Mutational analysis of a nanobody designed against SoxS

The starting design is a 114-residue nanobody modelled against a mostly helical face of SoxS, the superoxide response transcriptional regulator of Enterobacterales. Nothing here is measured: all structures and binding effects are predictions from a computational model.

Target sequence: MSHQQIVQTLIEWIDEHIDQPLNIDVVARKSGYSKWYLQRMFRQVMHQTLGDYIRQRRLSMAAVELRTTQRPIFDIAMDLGYVSQQTFSRVFRREFDRTPSDYRHQISA

Starting nanobody, numbered sequentially along the chain: DVQLQESGGGLVQAGGSLRLSCAASGSISDIFYMGWWRQAPGKEREFVARIFSSGFTSLADSVKGRFTISIDSAENTLALQMNRLKPEDTAVYYCFAYRGRDYWGQGTQVTVSS

The two are predicted to dock like this:
């Protein structure tokens, strides 16, 4: 199986389990690969760390939910595996330079 | 195997917008993702944005909320819409595709004047 195929399968699994605690240890146990090998292969294919991918994936999903639904921000945060809305808001603000509430109500450019 | 050709670069005033395009040809049916990297003078090449074949997108922290990446599957054309441009966005922008290995375009210059 090529590195691309392994990473593609891994990404699909991550998407299916995005609401769960995900870290390199969990992913390594499910895949049967060492943490070192997974990170190396992921960097080769993706040019970023697994942790960065998961964080970006969750925030991307959150951004879509904020702009396309009226779901409570608390529910969006919990469904994406954040331990609290406060944690989610802090991470989101760092990445989007605005709060989830401000992002949701911003008029698109 | 995969050929990438960028267009749309140029000079723009701060606060302005540009749209970059990248036409992909060759063996493109198995492309895992496409994206944009950029390199400013004296700096390392850095990630800007990518879009997976699934439609999932990812953007660098520095461009979130300002840039949008999309793909026109009918024309096999990757686009980067860049809004509210800042002088810090000045760089050569490279189209990128991953299909078993890295494929890079030749780059297009974007210059944002203050």
């Amino acid at each position: 199986m090529s590195h691309q195929q392994i990473v593609q399968t891994l990404i699909e699994w991550i998407d299916e389990h995005i609401d769960q605690p995900l870290n390199i240890d969990v992913v390594a146990r499910k895949s049967g690969y060492s943490k070192w090998y997974l990170q190396r292969m992921f960097r080769q294919v993706m040019h970023q760390t697994l942790g960065d991918y998961i964080r970006q994936r969750r925030l991307s999903m959150a951004a879509v939910e904020l702009r396309t639904t009226q779901r409570p921000i608390f529910d969006i945060a919990m469904d994406l595996g954040y331990v609290s809305q406060q944690t989610f808001s802090r991470v989101f603000r760092r990445e989007f330079d605005r709060t989830p509430s401000d992002y949701r109500h911003q008029i698109s450019a | 195997d995969v050929q990438l050709q960028e267009s749309g670069g140029g000079l723009v005033q701060a606060g302005g917008s540009l749209r970059l395009s990248c036409a992909a040809s060759g063996s493109i049916s198995d492309i895992f993702y496409m994206g944009w990297w950029r390199q400013a003078p004296g700096k390392e090449r850095e990630f800007v944005a990518r879009i997976f074949s699934s439609g999932f997108t990812s953007l660098a922290d520095s461009v979130k909320g300002r840039f949008t990446i999309s793909i026109d599957s009918a024309e096999n054309t990757l686009a980067l819409q860049m809004n509210r441009l800042k002088p810090e966005d000045t760089a050569v922008y490279y189209c990128f595709a991953y299909r078993g290995r890295d494929y890079w375009g030749q780059g297009t210059q974007v210059t944002v004047s203050s």

The nanobody's CDR1 and CDR3 loops cover target Q4 through I11 and V45 through H47. CDR2 reaches across target M46 and Q48 to the helix bearing Y53, Q56, R57 and S60, while framework K64 forms a salt bridge with target E95. Each variant is compared with the parent sequence, the best design at that point. Mutated residues are always the nanobody's.

1. S58→Q changes a CDR2 serine that hydrogen-bonds to target Q56. Of the parent and the variant, the better predicted binder is the variant, by a wide margin. Q58 keeps that bond and also reaches target Q48, suggesting that the longer amide bridges a gap serine cannot. Nanobody F52 loses contact with target Y53, but framework K64 and R84 are no longer near the like charges of target R55 and R98, which may also help. This variant becomes the parent.

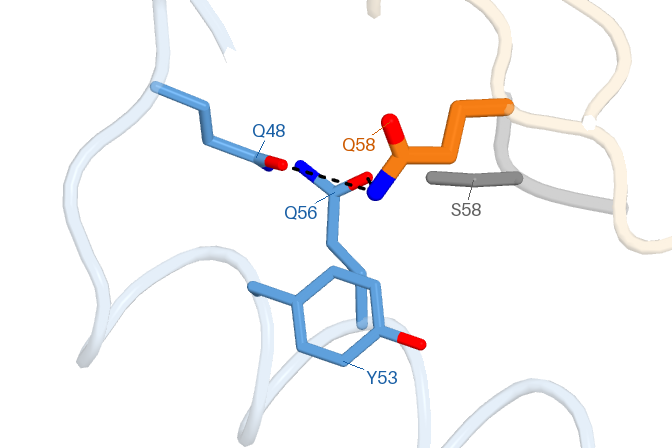
S58→Q with target Q48, Y53 and Q56, showing the old side chain in gray, the new one in orange and target residues in blue. Dashes in these pictures mark polar contacts in a single prediction; the discussion ignores those that don't recur across predictions.

2. F32→Y/F56→K/R99→E alters all three CDRs. F32 nestles among target Q4, V7, Q8, I11, V45 and M46; F56 lies against target Y53, R57 and S60; R99 only grazes target Q4. The variant is predicted to bind far less strongly than the parent, and no reliable pose emerges. A hydroxyl in a largely nonpolar pocket or a lysine beside target R57 could be responsible, but the effects cannot be separated.

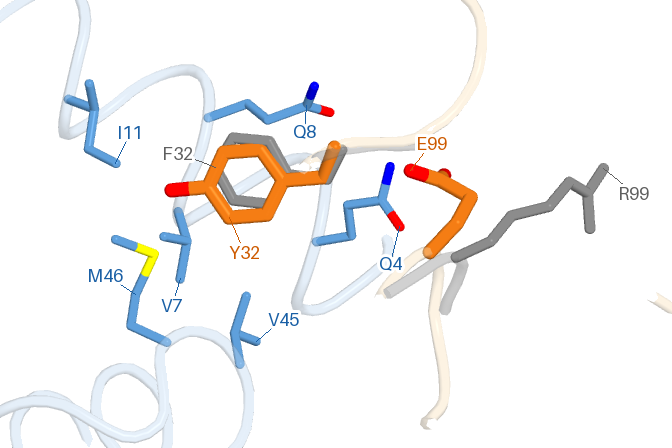
F32→Y and R99→E, overlaid on the parent's pose, with target Q4, V7, Q8, I11, V45 and M46.

3. Y33→M/F96→P/Y98→V replaces three aromatics. Y33 hydrogen-bonds to the backbone of target V45 and rests against M46, F96 brushes target H47, and Y98 lies against target Q4 and V45. These mutations probably make little difference to predicted binding. The nanobody docks differently, however: M33 meets target M61, V98 skims target S60 and V64, and P96 has no consistent partner. The tie therefore does not show that the original pose tolerates these changes, and the parent is kept.

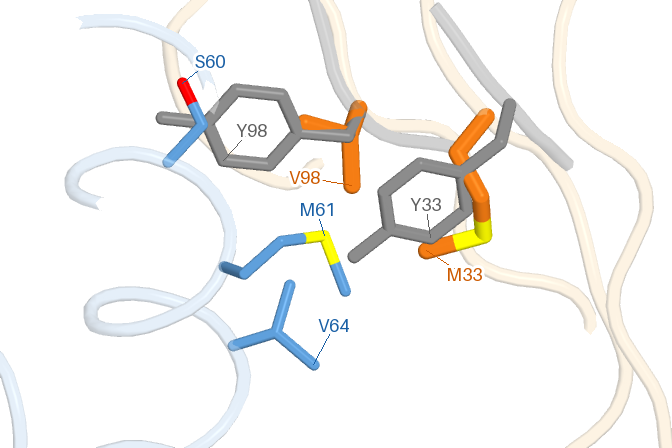
Y33→M and Y98→V with target S60, M61 and V64, the old nanobody overlaid on the new pose.

4. D30→L/Y98→F/D102→N affects D30, whose backbone hydrogen-bonds to target Q4, Y98 beside target Q4 and V45, and D102, which hydrogen-bonds to target H47. In silico, affinity falls sharply relative to the parent, and the model cannot place the variant with confidence. Two negative charges and a hydroxyl disappear together, so no single cause can be assigned.

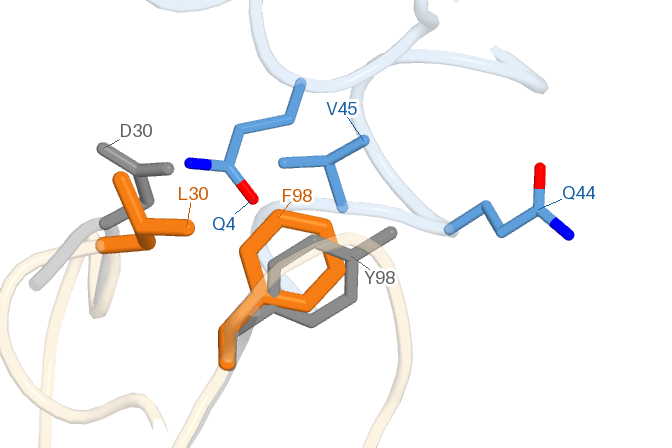
Y98→F and D30→L, overlaid on the parent's pose, with target Q4, Q44 and V45.

5. F32→Y/Y33→H/F52→L changes three rings that all touch target M46, including the one bonded to the backbone of target V45. The parent is by far the better predicted binder of the two, and the variant has no dependable pose. Weaker nonpolar enclosure of the methionine is a plausible reason. F32→Y also appears in variant 2, but neither variant isolates it.

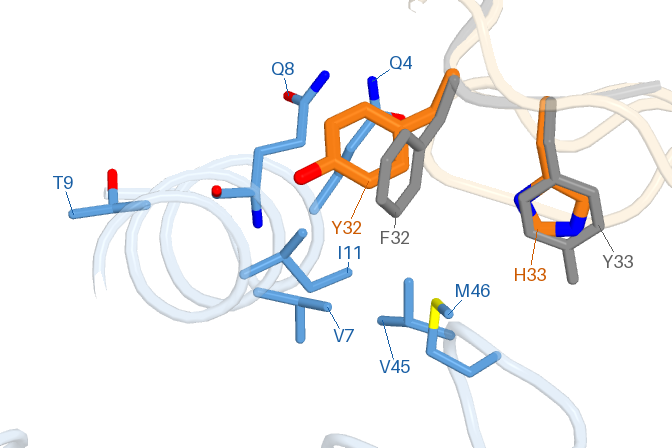
F32→Y and Y33→H, overlaid on the parent's pose, with target residues including V7, I11, V45 and M46.

6. F56→E puts an acid in place of the ring lying along target Y53, R57 and S60. Modelled binding is much weaker than the parent's. E56 forms a salt bridge with target R57, but the ring's contacts vanish and nanobody F32 slips off target V7. An ion pair apparently cannot replace the broad surface of an aromatic here.

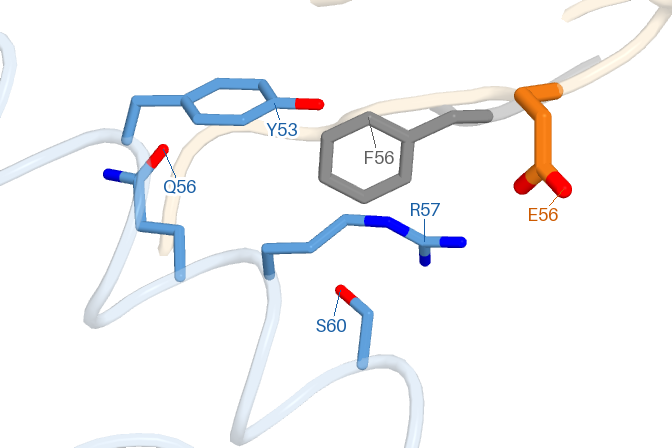
F56→E with target Y53, Q56, R57 and S60.

7. Y98→K replaces the CDR3 tyrosine resting against target Q4 and V45. The mutation is expected to impair binding severely, and the docking becomes uncertain. A flexible, charged lysine is probably a poor substitute for a flat ring over the valine.

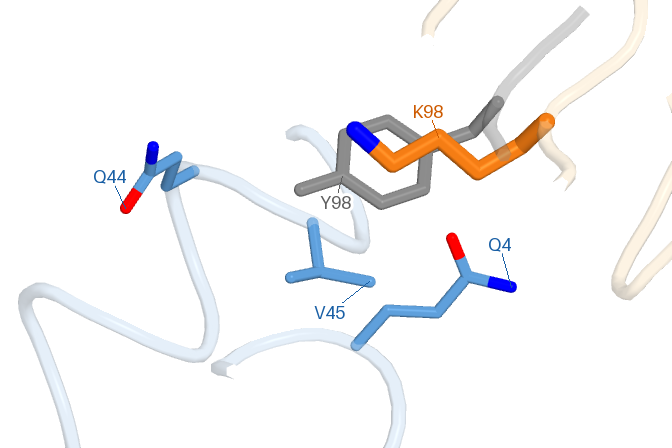
Y98→K with target Q4, Q44 and V45.

8. Y33→R exchanges the CDR1 tyrosine that contacts target M46 and bonds to the backbone of V45. Computed affinity declines steeply relative to the parent, with no trustworthy pose. Arginine can donate hydrogen bonds, but it may lack the right geometry here, and it would bring a positive charge close to nanobody R50.

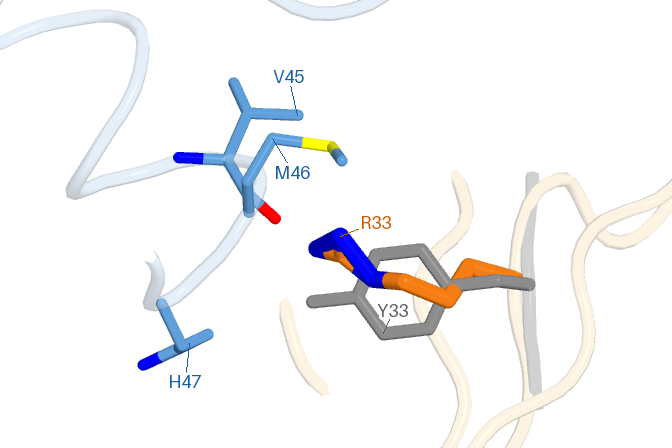
Y33→R, overlaid on the parent's pose, with target V45, M46 and H47.

9. D102→E lengthens the CDR3 acid that hydrogen-bonds to target H47. Neither sequence is clearly the better predicted binder. E102 retains the bond, and nanobody F56 gains contact with target Q56. The histidine seems to accept a carboxylate at either length. The parent is kept.

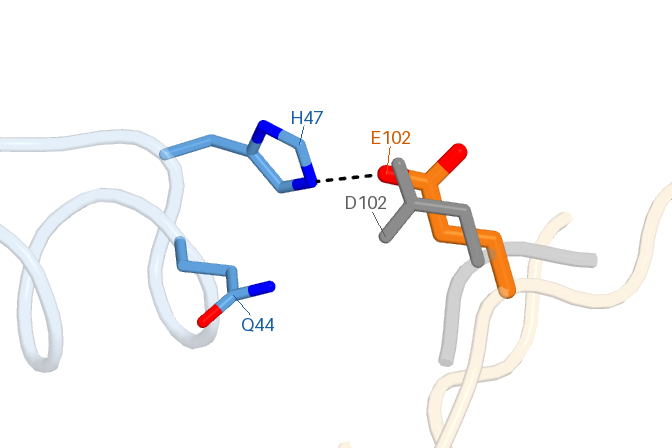
D102→E with target Q44 and H47.

10. F52→Y/Q58→S/R99→L changes F52 beside target M46, Q58 bridging target Q48 and Q56, and R99 at the edge of target Q4. The variant is predicted to bind far more weakly than the parent. Y52 keeps target M46, adds Y53 and hydrogen-bonds to Q48, while L99 remains peripheral. S58 bonds only to target Q56, nanobody R50 loses its bond to Q48 and its packing against M46, and D30 releases target Q4. Reversal of the gain in variant 1 is the likeliest explanation, although it is not isolated.

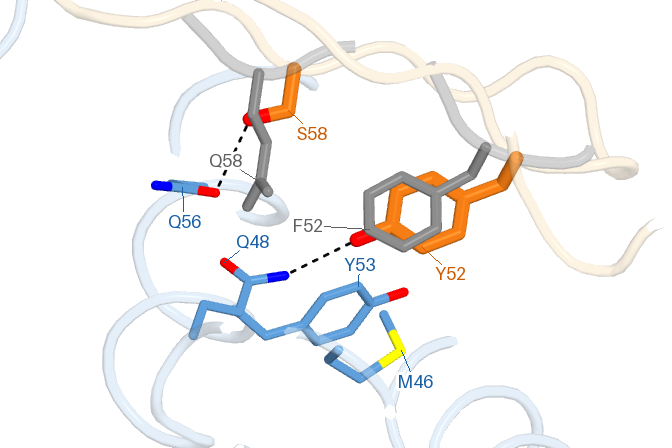
F52→Y and Q58→S with target M46, Q48, Y53 and Q56.

11. Q58→F substitutes a ring for the amide bonded to target Q48 and Q56. The model indicates a large loss of binding. F58 settles against target Y53, Q56 and R57 but cannot form those bonds. Nanobody F56 loses target Y53 and S60, and F32 loses M46, although K64 gains target F96. The new ring probably crowds its neighbour as well as removing the polar bridge.

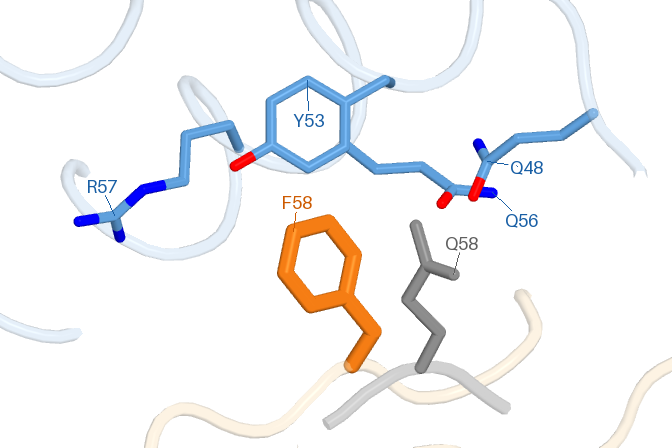
Q58→F with target Q48, Y53, Q56 and R57.

12. R50→G removes a CDR2 side chain that lies against target M46 and hydrogen-bonds to its backbone and to Q48. In silico, affinity drops far below the parent's, and no convincing pose is found. Glycine probably leaves a cavity and an unpartnered target backbone at the centre of the interface.

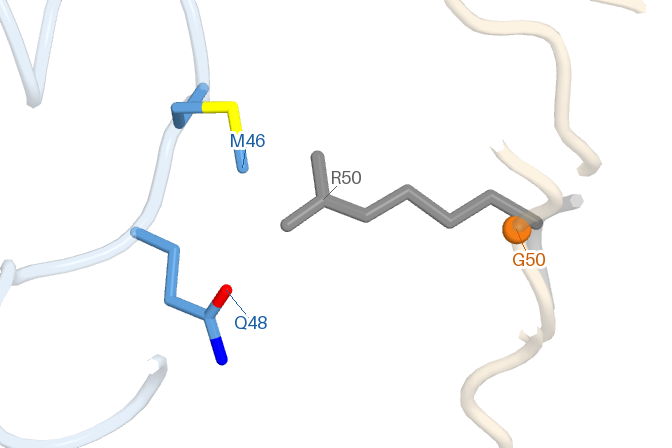
R50→G, overlaid on the parent's pose, with target M46 and Q48.

13. R50→N places a short amide at the same position facing target M46 and Q48. The parent is much the better predicted binder. The variant adopts another pose, in which N50 only skims target V64. Together with variant 12, this suggests that polarity is insufficient without arginine's reach or charge.

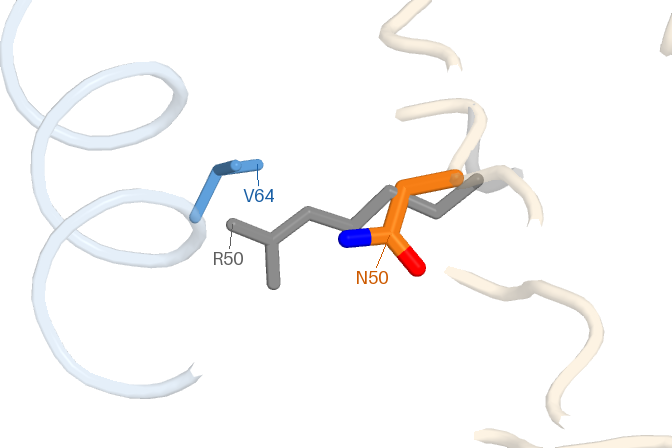
R50→N with target V64, the old nanobody overlaid on the new pose.

14. F52→L/Q58→S/Y98→Q alters the contacts with target M46, with Q48 and Q56, and with Q4 and V45, respectively. Predicted binding is far weaker than the parent's, and the pose is unresolved. Returning to serine is already unfavorable by variant 1, so the cost of losing either ring is unknown.

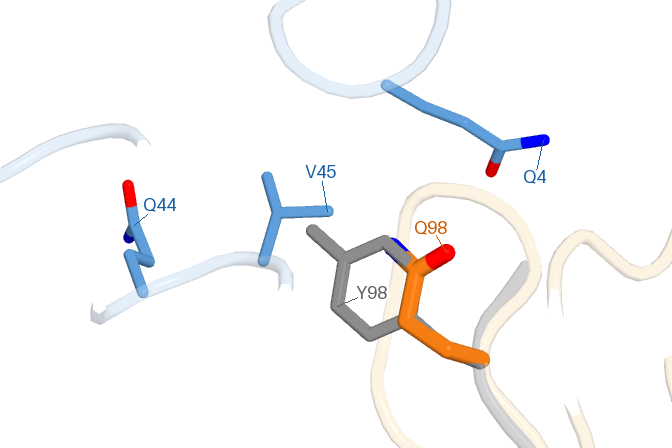
Y98→Q, overlaid on the parent's pose, with target Q4, Q44 and V45.

15. I28→T/F52→Y/G100→Q changes I28, which has no stable target contact, F52 beside target M46, and G100, whose backbone hydrogen-bonds to target Q4. The combination probably improves binding in the model. T28 stays clear of the target and Q100 keeps the backbone bond. Y52 retains target M46, adds Y53 and bonds to Q48, while nanobody R50 gives up Q48 and its packing against M46. Nanobody Y33 gains a bond to the M46 backbone, W37 meets target H47, and F56 meets target Q56. The tyrosine is a plausible contributor, now with Q58 present, unlike in variant 10, but no mutation can be credited alone. This variant becomes the parent.

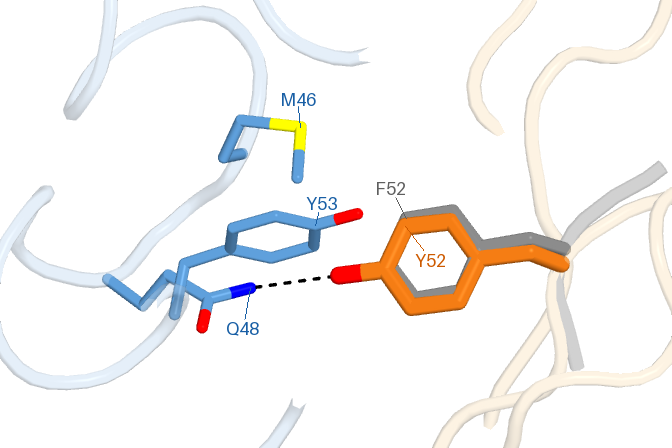
F52→Y with target M46, Q48 and Y53.

16. D102→Y replaces the acid hydrogen-bonded to target H47 with an aromatic. Computed affinity declines greatly relative to the parent, and the variant cannot be docked reliably. Since glutamate is tolerated, loss of the carboxylate or the added bulk is the likely cause.

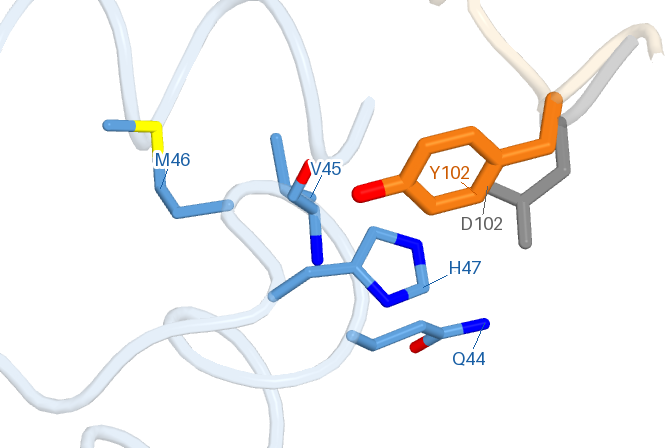
D102→Y, overlaid on the parent's pose, with target Q44, V45, M46 and H47.

The best design overall is variant 15, carrying I28→T/F52→Y/S58→Q/G100→Q. Its interface is modelled with confidence, and it is predicted to bind far better than the starting nanobody.

Final sequence: DVQLQESGGGLVQAGGSLRLSCAASGSTSDIFYMGWWRQAPGKEREFVARIYSSGFTQLADSVKGRFTISIDSAENTLALQMNRLKPEDTAVYYCFAYRQRDYWGQGTQVTVSS

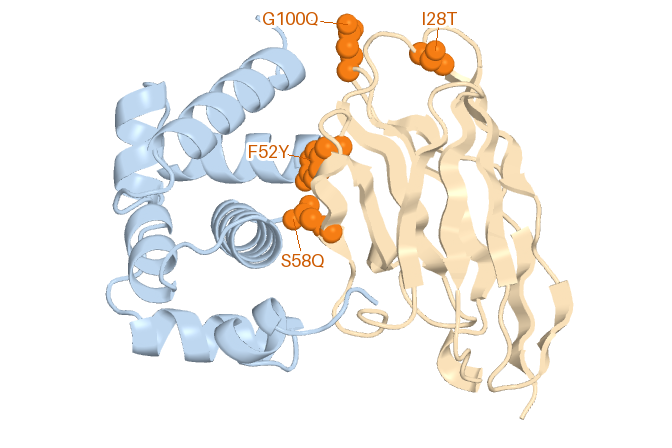
The final complex, with the target in pale blue, the nanobody in pale orange and side chains that differ from the start as orange spheres.

The predictions favor aromatic cover of the target's nonpolar surfaces, combined with hydrogen bonds around V45 through Q48. On the nanobody, F32 occupies the patch around target V7, I11, V45 and M46, Y98 covers target Q4 and V45, and F56 lies along target Y53 through S60. Nanobody Y33 and the long R50 engage the target backbone at V45 and M46. The clearest gain comes from glutamine at nanobody position 58, which spans target Q48 and Q56, and target H47 is suited by either acid at position 102. Nanobody Y52 fits between target M46, Q48 and Y53, although its benefit, like the need for phenylalanine at position 32, is not tested alone.

In this pose, the predictions disfavor the charged replacements tried for nanobody aromatics 33, 56 and 98, even when a salt bridge forms. They also argue against shortening R50, using serine or phenylalanine at position 58, and placing tyrosine at position 102.